Recognition of a Calx-beta Domain by a Nanobody

An exposed β-strand poses a particular problem for a binder. Its backbone offers hydrogen bonds to any chain that can lie alongside it, but these groups are alike in every protein and are already satisfied by water. Specificity has to come from the side chains and surfaces around them. In this case, a Calx-beta domain-containing protein from Paenibacillus, the strand led into a short helix rich in alanine and threonine, and the binder was a nanobody.

Target sequence: MAVFAYSTGSVLKTAATPAEVQVTINNRTTSTQLYRVIVWDTSVGVKTPISDSNQQTVAGNNTARFSVAVGNATLTAATLFEVEIRVSDEHMAPFAELVFTPGVAGGAVRTDTIYPGQFLVNNDPNGTP

Starting nanobody: QVQLQESGGGLVQPGGSLRLSCAASGDTSNVYAYGWYRQAPGHQRELVAVKRSYGGIYYTESVKGRFTISRDNARKMVYLQMNSLKPEDTAVYYCNANANVIRGNYVGSEVYWGQGTQVTVSS

Co-folded model of the target and the binder:
């Protein structure tokens, strides 16, 4: 079974700035598929997980959702992080929204949106979600 | 649901020490990190320290070497040992928990907060 991994790459964040991750995965197939979302701390080179959905299922023609809520302390601490989305079919459409809350008065909320075509996609024929 | 209750705040002179405690109750089986935030008057809540279940610890720069976060898993307690306190450490301190939640087609890392405990460092 092939695994298709979508990645944002490492996203830069000011240290201790609160952040939120929102992911949706649209299963565009007619069968149940597998997915897993991992948010990685990449601040120091060695990747360690901030949050990991583990292997999950989504029914055909349904959407799954994953989030890391704002105020999550391990995400707030990270200066670089990656959102990785692993799926069991190449026709699944991931979407991510990354929201950064400013630490000072008058600062604007920064939102980074990653549409399906903006992820780096790898085919791993030996992997599993 | 996770409930968090802080204690141990108070008034202390500069250079003094306090230990804050946070009691966790409810379903803590999916909590993977505990942390401490603080909020001074006129400021936003800021991260002070976080301890992950599997080792990693973070401290904000201004408290490194002075503050220590620790856990007692058997008692479901989280502590913040605060040494060499400065007037700048004056704030309400909040315990924070990060837990995995699965509900139908939703999977998330949810955040839980305590009510806060006041620390005042003043001569």

The structures and binding outcomes described here were all computed, and none was measured. Residues are numbered sequentially along each chain, without an antibody numbering scheme.

In the starting model, Asn105, Val107 and Ser109 of the nanobody's CDR3 paired through their backbones with target Arg65, Ser67 and Ala69. Binder Tyr37, Leu47, Val50 and Tyr58 covered the target helix from Ala73 to Ala77. Each variant was made from the best design so far, called the template, and compared with it.

The R52M mutation diminished predicted binding. In CDR2, Arg52 had formed a salt bridge with target Asp41 and a hydrogen bond to Thr48 while resting against Thr74. Methionine kept only the Thr74 contact. Its side chain resembles the aliphatic stem of arginine but has no charge or hydrogen-bond donor, so the polar tip was probably what mattered.

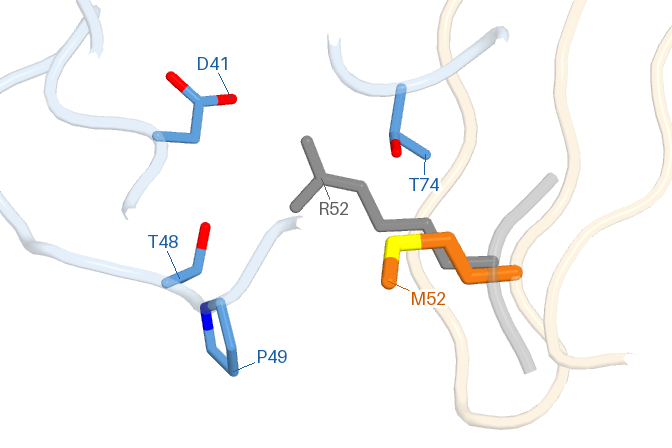
R52M near target Asp41, Thr48 and Thr74, with the old side chain in gray, the new one in orange and target residues in blue. Only one of the repeated predictions is pictured each time, with dashes for its possible hydrogen bonds; the description keeps to bonds found in a majority of the models.

A variant carrying N105Y and V111P, both in CDR3, was predicted to bind far worse than the template. Tyr105 kept the backbone pairing with target Arg65 and lay against that residue, but lost asparagine's hydrogen bond to the Thr63 backbone. Val111 had covered target Ala69, Gly71 and Asn72, whereas proline, which also constrains the backbone, reached only Gly71. Binder Tyr37 lost its bond to Thr76 as well. The damage could not be assigned to either mutation alone.

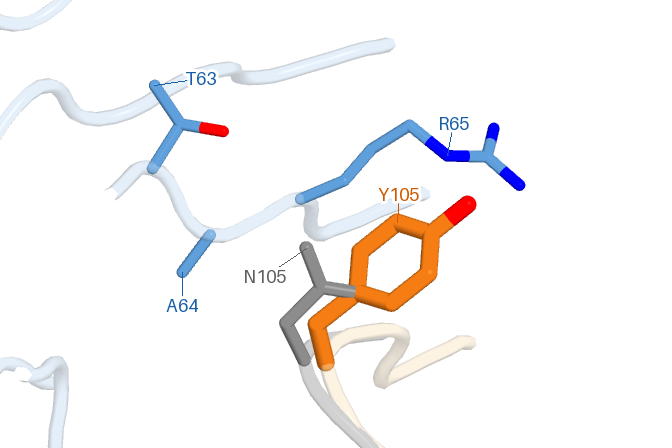
N105Y beside target Thr63, Ala64 and Arg65.

The effect of N105R on modelled binding was essentially nil, and the template was retained. Arginine kept the backbone pairing with target Arg65 and hydrogen-bonded to Asn62 and Thr63. A long polar side chain could apparently stand in for a short one at this end of the paired strand.

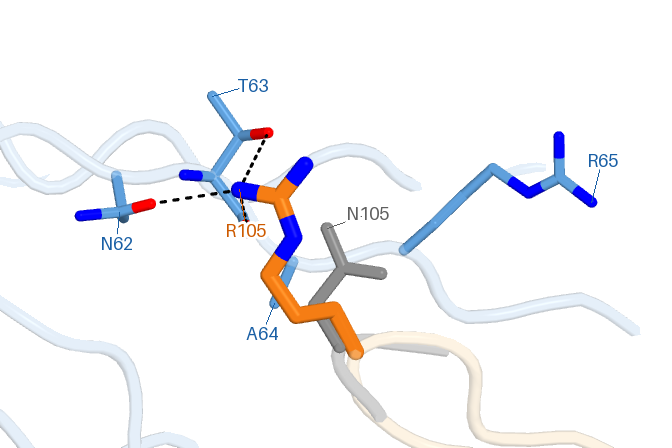
N105R beside target Asn62, Thr63 and Arg65.

Together, V107E and V111I were predicted to reduce affinity greatly. In the template, Val107 lay against target Ser53, Gln56 and Phe66, and Val111 against the turn leading into the helix. The variant could not be placed reliably on the target, so no new contacts could be read and neither mutation could be singled out.

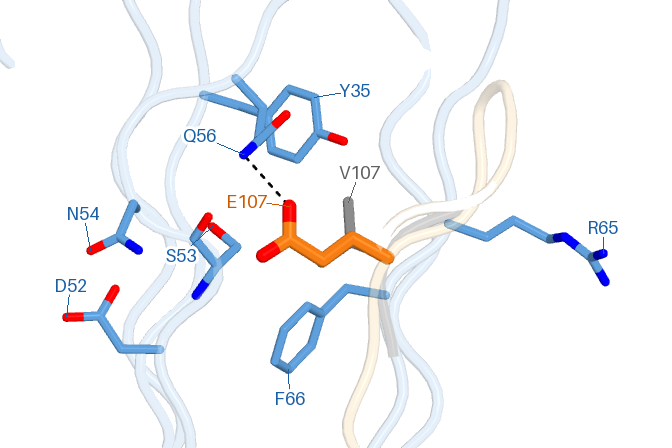
V107E in the vicinity of target Ser53, Gln56 and Phe66.

With S109D, computed binding was greatly diminished. The contacts did not explain this. Like serine, aspartate paired with the backbone of target Ser67 and Ala69, touched Val68 and hydrogen-bonded to Ser51, and it added a bond to Asn72. Stripping water from a carboxylate is costly, but that remained only a possible cause.

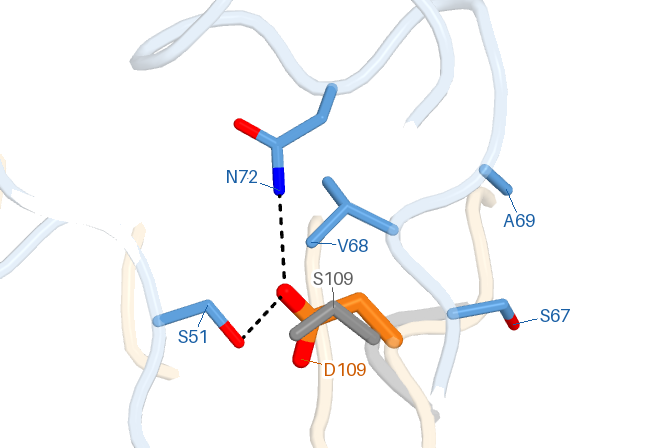
S109D among target Ser51, Val68 and Asn72.

The variant combining Y32F in CDR1 with N98D in CDR3 was judged worse in predicted binding. Without its hydroxyl, residue 32 lost the hydrogen bond to target Asn72 and only grazed Ile50 and Asn72. Asp98 reproduced asparagine's contacts with Asn72 and the Ala73 backbone, though it brought a charge to them. Binder Val111 also slipped off Ala69. Either mutation could have been responsible.

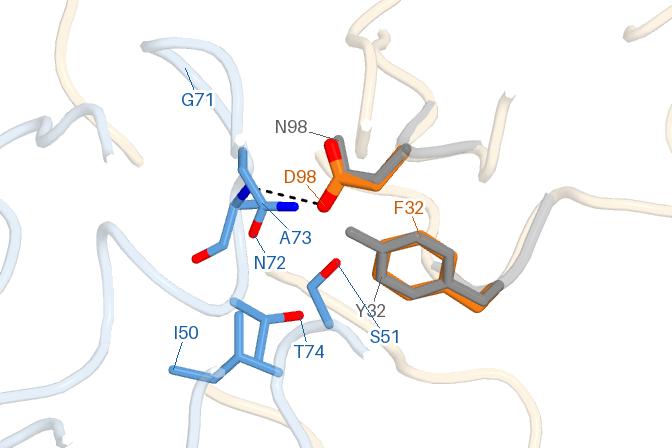
Y32F and N98D around target Ile50, Asn72 and Ala73.

On its own, V107E reduced modelled binding, though less severely than it had alongside V111I. Glutamate preserved the backbone pairing and the contacts with target Ser53, Gln56 and Phe66, and even hydrogen-bonded to Gln56. That bond probably did not repay the cost of putting a charge beside an aromatic ring in place of a β-branched residue well suited to a strand.

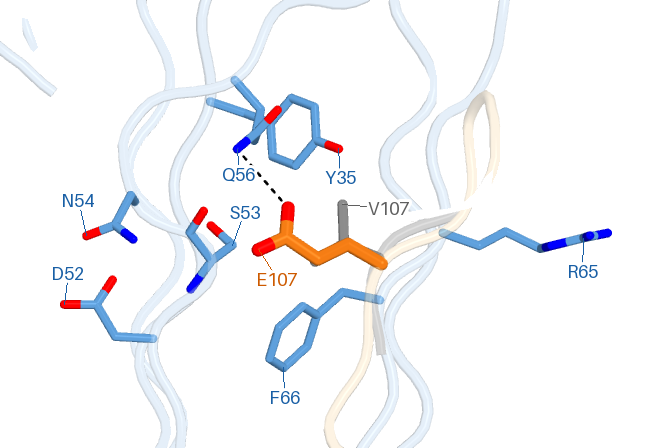
V107E against target Ser53, Gln56 and Phe66.

The Y32R mutation was predicted to enhance affinity, and this variant became the template. Tyrosine's hydrogen bond to target Asn72 disappeared, and arginine found no persistent partner. Meanwhile, binder Ser109 turned its hydrogen bond from Ser51 to Asn72. The same switch had occurred in poorer variants, including R52M, so the contacts left the gain unexplained.

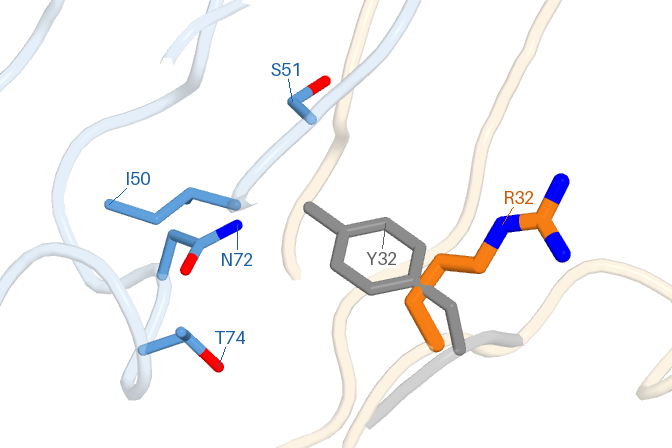
Y32R near target Ile50, Ser51 and Asn72.

Introducing A33P and V107E into this template diminished predicted binding. In CDR1, proline merely brushed target Thr74, as alanine had. Glu107 again bonded to Gln56 and lay against Ser53 and Phe66, and binder Asn100 gained a bond to the Asp52 backbone. The result agreed with the earlier penalty for glutamate, although the share due to proline was unknown.

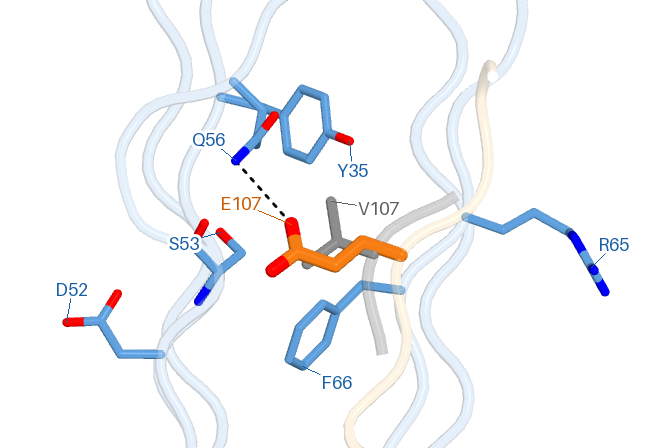
V107E beside target Ser53, Gln56 and Phe66.

The N100Y variant was judged equivalent in computed binding and was not carried forward. In CDR3, Asn100 had only skimmed target Ser51 and Asp52. Tyrosine reached further, lying against Ser53 and hydrogen-bonding to its backbone and to Asn54 and Gln56, while binder Val107 lost contact with Gln56. That loss, or competition from water for the new bonds, may have cancelled any benefit.

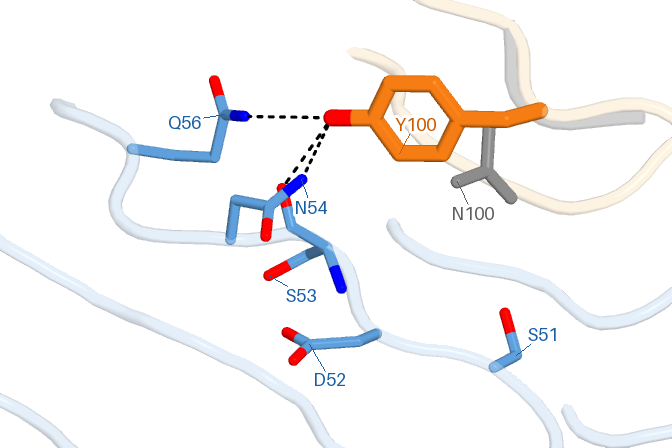
N100Y near target Ser53, Asn54 and Gln56.

What V111I alone did to modelled binding was to reduce it. Isoleucine touched the same target residues as valine, namely Ala69, Gly71 and Asn72, so no lost contact accounted for the decline. This shallow surface, formed largely of backbone, may have had no comfortable place for additional bulk.

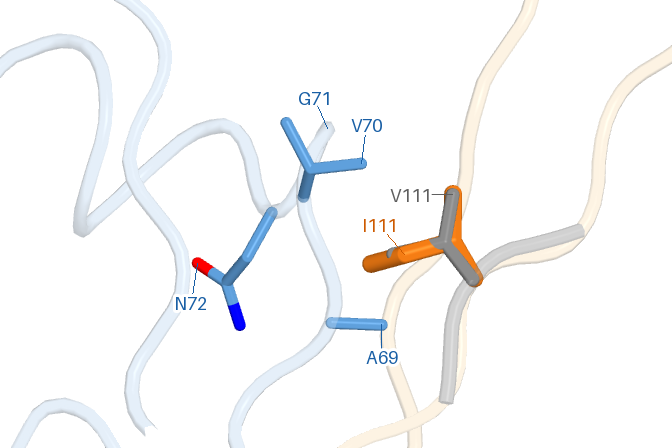
V111I against target Ala69, Gly71 and Asn72.

The CDR3 pair N96Q and S109H was also predicted to lower affinity. Gln96 kept asparagine's hydrogen bond to the backbone of target Gly71 and added one to that of Ala73. His109 maintained the strand pairing and bonded to Ser51 and the Ile50 backbone in place of Asn72. However, binder Tyr106 lost its packing against Ser67, and Val111 drew away from Gly71. The larger side chains may have displaced their neighbours, but their effects were not separated.

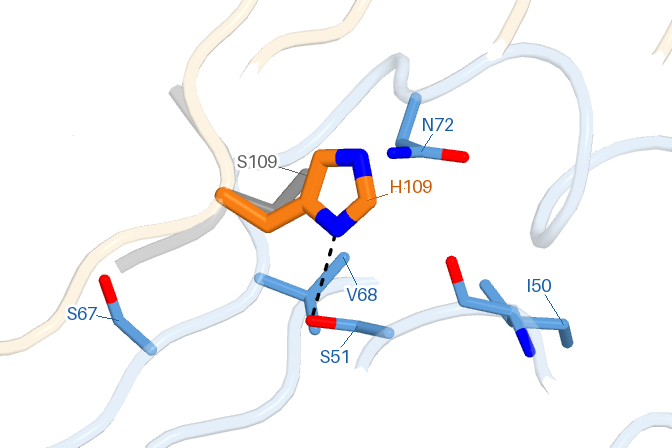
S109H among target Ile50, Ser51 and Val68.

With S109Y, predicted binding was diminished. The ring spread over target Ser51, Asp52, Phe66 and Val68, and the residue bonded to the Asp52 backbone, but serine's bond to Asn72 was lost, as was the packing of binder Tyr106 against Ser67. The backbone pairing survived. A broader contact surface did not help, perhaps because the ring was too large to sit easily beside the paired strands.

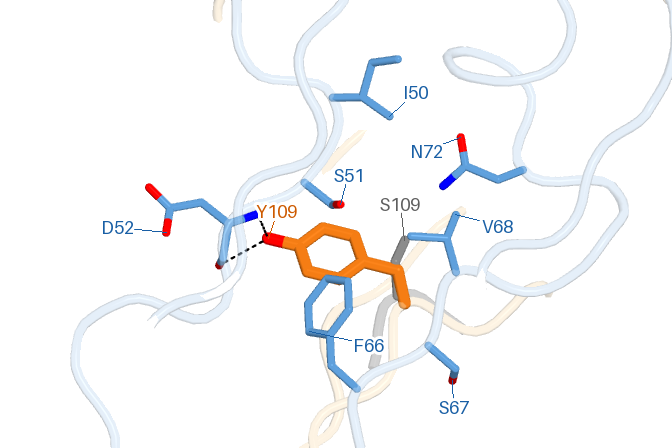
S109Y near target Ser51, Asp52, Phe66 and Val68.

The N105G variant was judged worse in computed binding. Glycine lost both the bond to target Thr63 and the backbone pairing with Arg65, which it now scarcely met. Asparagine, arginine and tyrosine had all maintained that pairing, which suggested that glycine's flexibility allowed the end of the strand to fray.

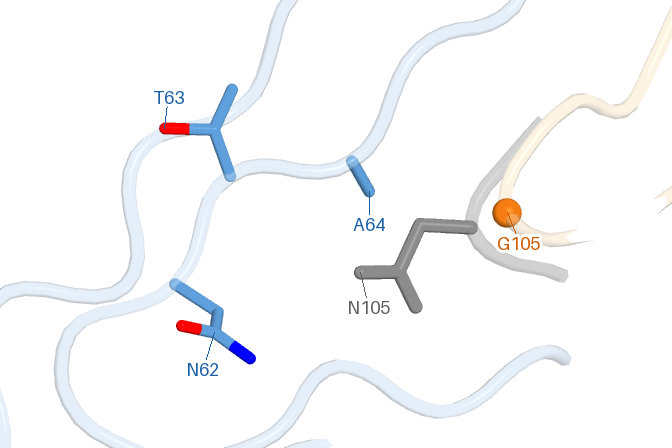
N105G near target Asn62, Thr63 and Ala64.

Made on the Arg32 template, S109D improved predicted binding, and the variant became the new template. Aspartate kept the strand pairing and serine's bond to target Asn72, and it both bonded to and lay against Ser51. Binder Asn100 gained a bond to the Asp52 backbone, while Tyr106 lost its packing against Ser67. The same mutation, with similar contacts, had been strongly unfavorable when binder residue 32 was tyrosine. The positive charge of Arg32 may have made the carboxylate easier to accommodate, although no direct interaction between them was established.

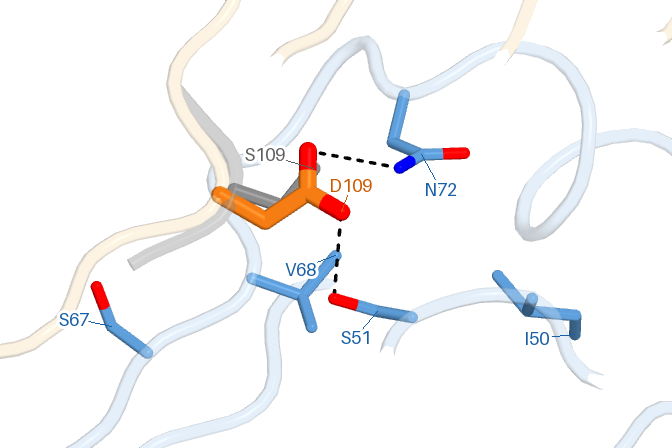
S109D among target Ile50, Ser51, Val68 and Asn72.

The combination of N98K and I102L in CDR3 was predicted to reduce affinity sharply, and it yielded no dependable model of the complex. In the template, Asn98 had rested against target Asn72, whereas Ile102 only brushed Gln56. A long, charged lysine at the closer contact was the more plausible cause, but it was not tested alone.

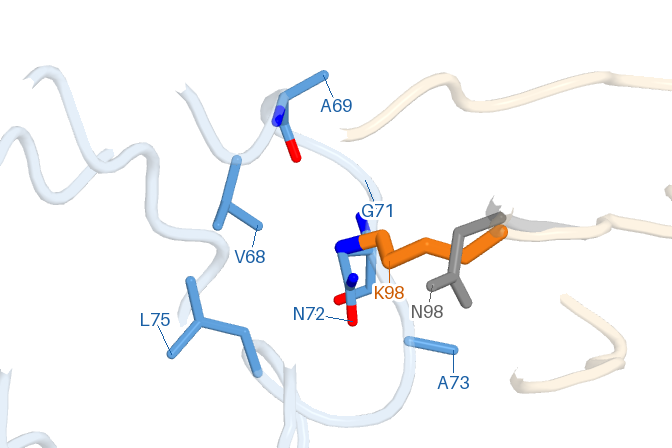
N98K, with the variant laid onto the earlier design's pose, near target Gly71, Asn72 and Ala73.

With R32S and N100I together, predicted binding was enhanced, and this variant replaced the template. Arg32 had by then been lightly touching target Ile50, Ser51 and Asp52, and serine grazed only Ile50. Ile100 gave up asparagine's bond to the Asp52 backbone for slight contact with Ser51, Asp52 and Phe66, and binder Tyr106 regained its packing against Ser67. A nonpolar side chain near Phe66 may have helped, but neither mutation could be credited separately. Asp109 evidently did not require arginine at position 32 in this setting.

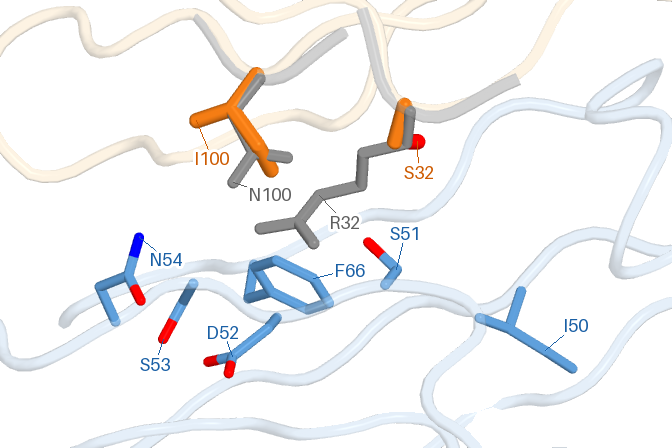
R32S and N100I near target Ile50, Ser51, Asp52 and Phe66.

The variant carrying I100Y and V111A was judged far worse in modelled binding. Tyr100 lay against target Asp52 and bonded to its backbone, and binder Asn98 gained a bond to Asn72. Ala111, however, lost valine's contacts with Ala69 and Asn72 and kept only Gly71, just as proline had. Tyrosine at position 100 had been neutral in place of asparagine, which cast suspicion on the alanine, although the removal of Ile100 could also have contributed.

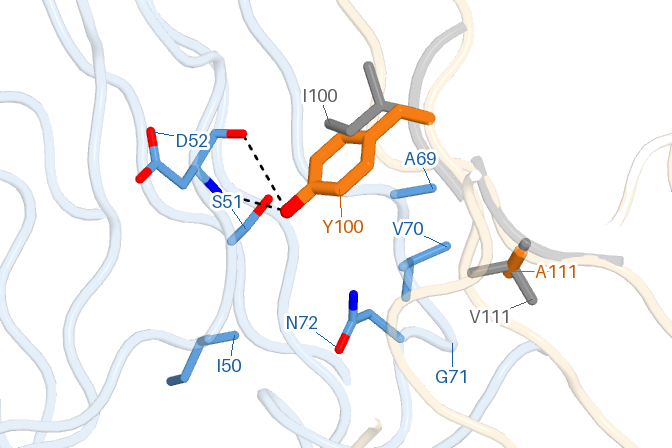
I100Y and V111A near target Asp52, Ala69, Gly71 and Asn72.

The best design overall differed from the start by Y32S, N100I and S109D. Its interface was modelled with confidence, and it was predicted to bind far better than the starting nanobody.

Final nanobody: QVQLQESGGGLVQPGGSLRLSCAASGDTSNVSAYGWYRQAPGHQRELVAVKRSYGGIYYTESVKGRFTISRDNARKMVYLQMNSLKPEDTAVYYCNANAIVIRGNYVGDEVYWGQGTQVTVSS

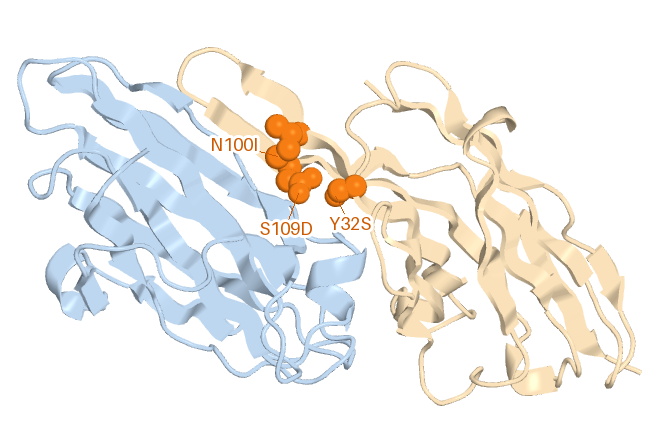
The final complex, with the target in pale blue, the binder in pale orange and the side chains that differ from the start as orange spheres.

For this target, the predictions favored a CDR3 strand paired with target Arg65, Ser67 and Ala69 through binder positions 105, 107 and 109. Position 105 accepted asparagine or arginine, both able to bond to target Thr63, but not glycine. Position 107 preferred nonpolar valine to glutamate beside target Phe66. Position 109 suited a small polar side chain, with aspartate helpful or harmful according to its background, and variants with rings there fared worse. At position 111, valine did better than isoleucine, and both variants that shrank its contact did poorly, though each carried another mutation.

Around the helix, the favored designs kept binder Tyr37, Leu47, Val50 and Tyr58, which were never varied, along with Asn96 and Asn98. Arginine was preferred to methionine at position 52, where it bonded to target Thr48, although its salt bridge to Asp41 was absent from the final model. Positions 32 and 100 lay at the margin and did best as serine and isoleucine, with little direct contact. The predictions generally discouraged adding bulk or charge merely to gain hydrogen bonds, and favored compact side chains that left the strand pairing and neighbouring contacts intact.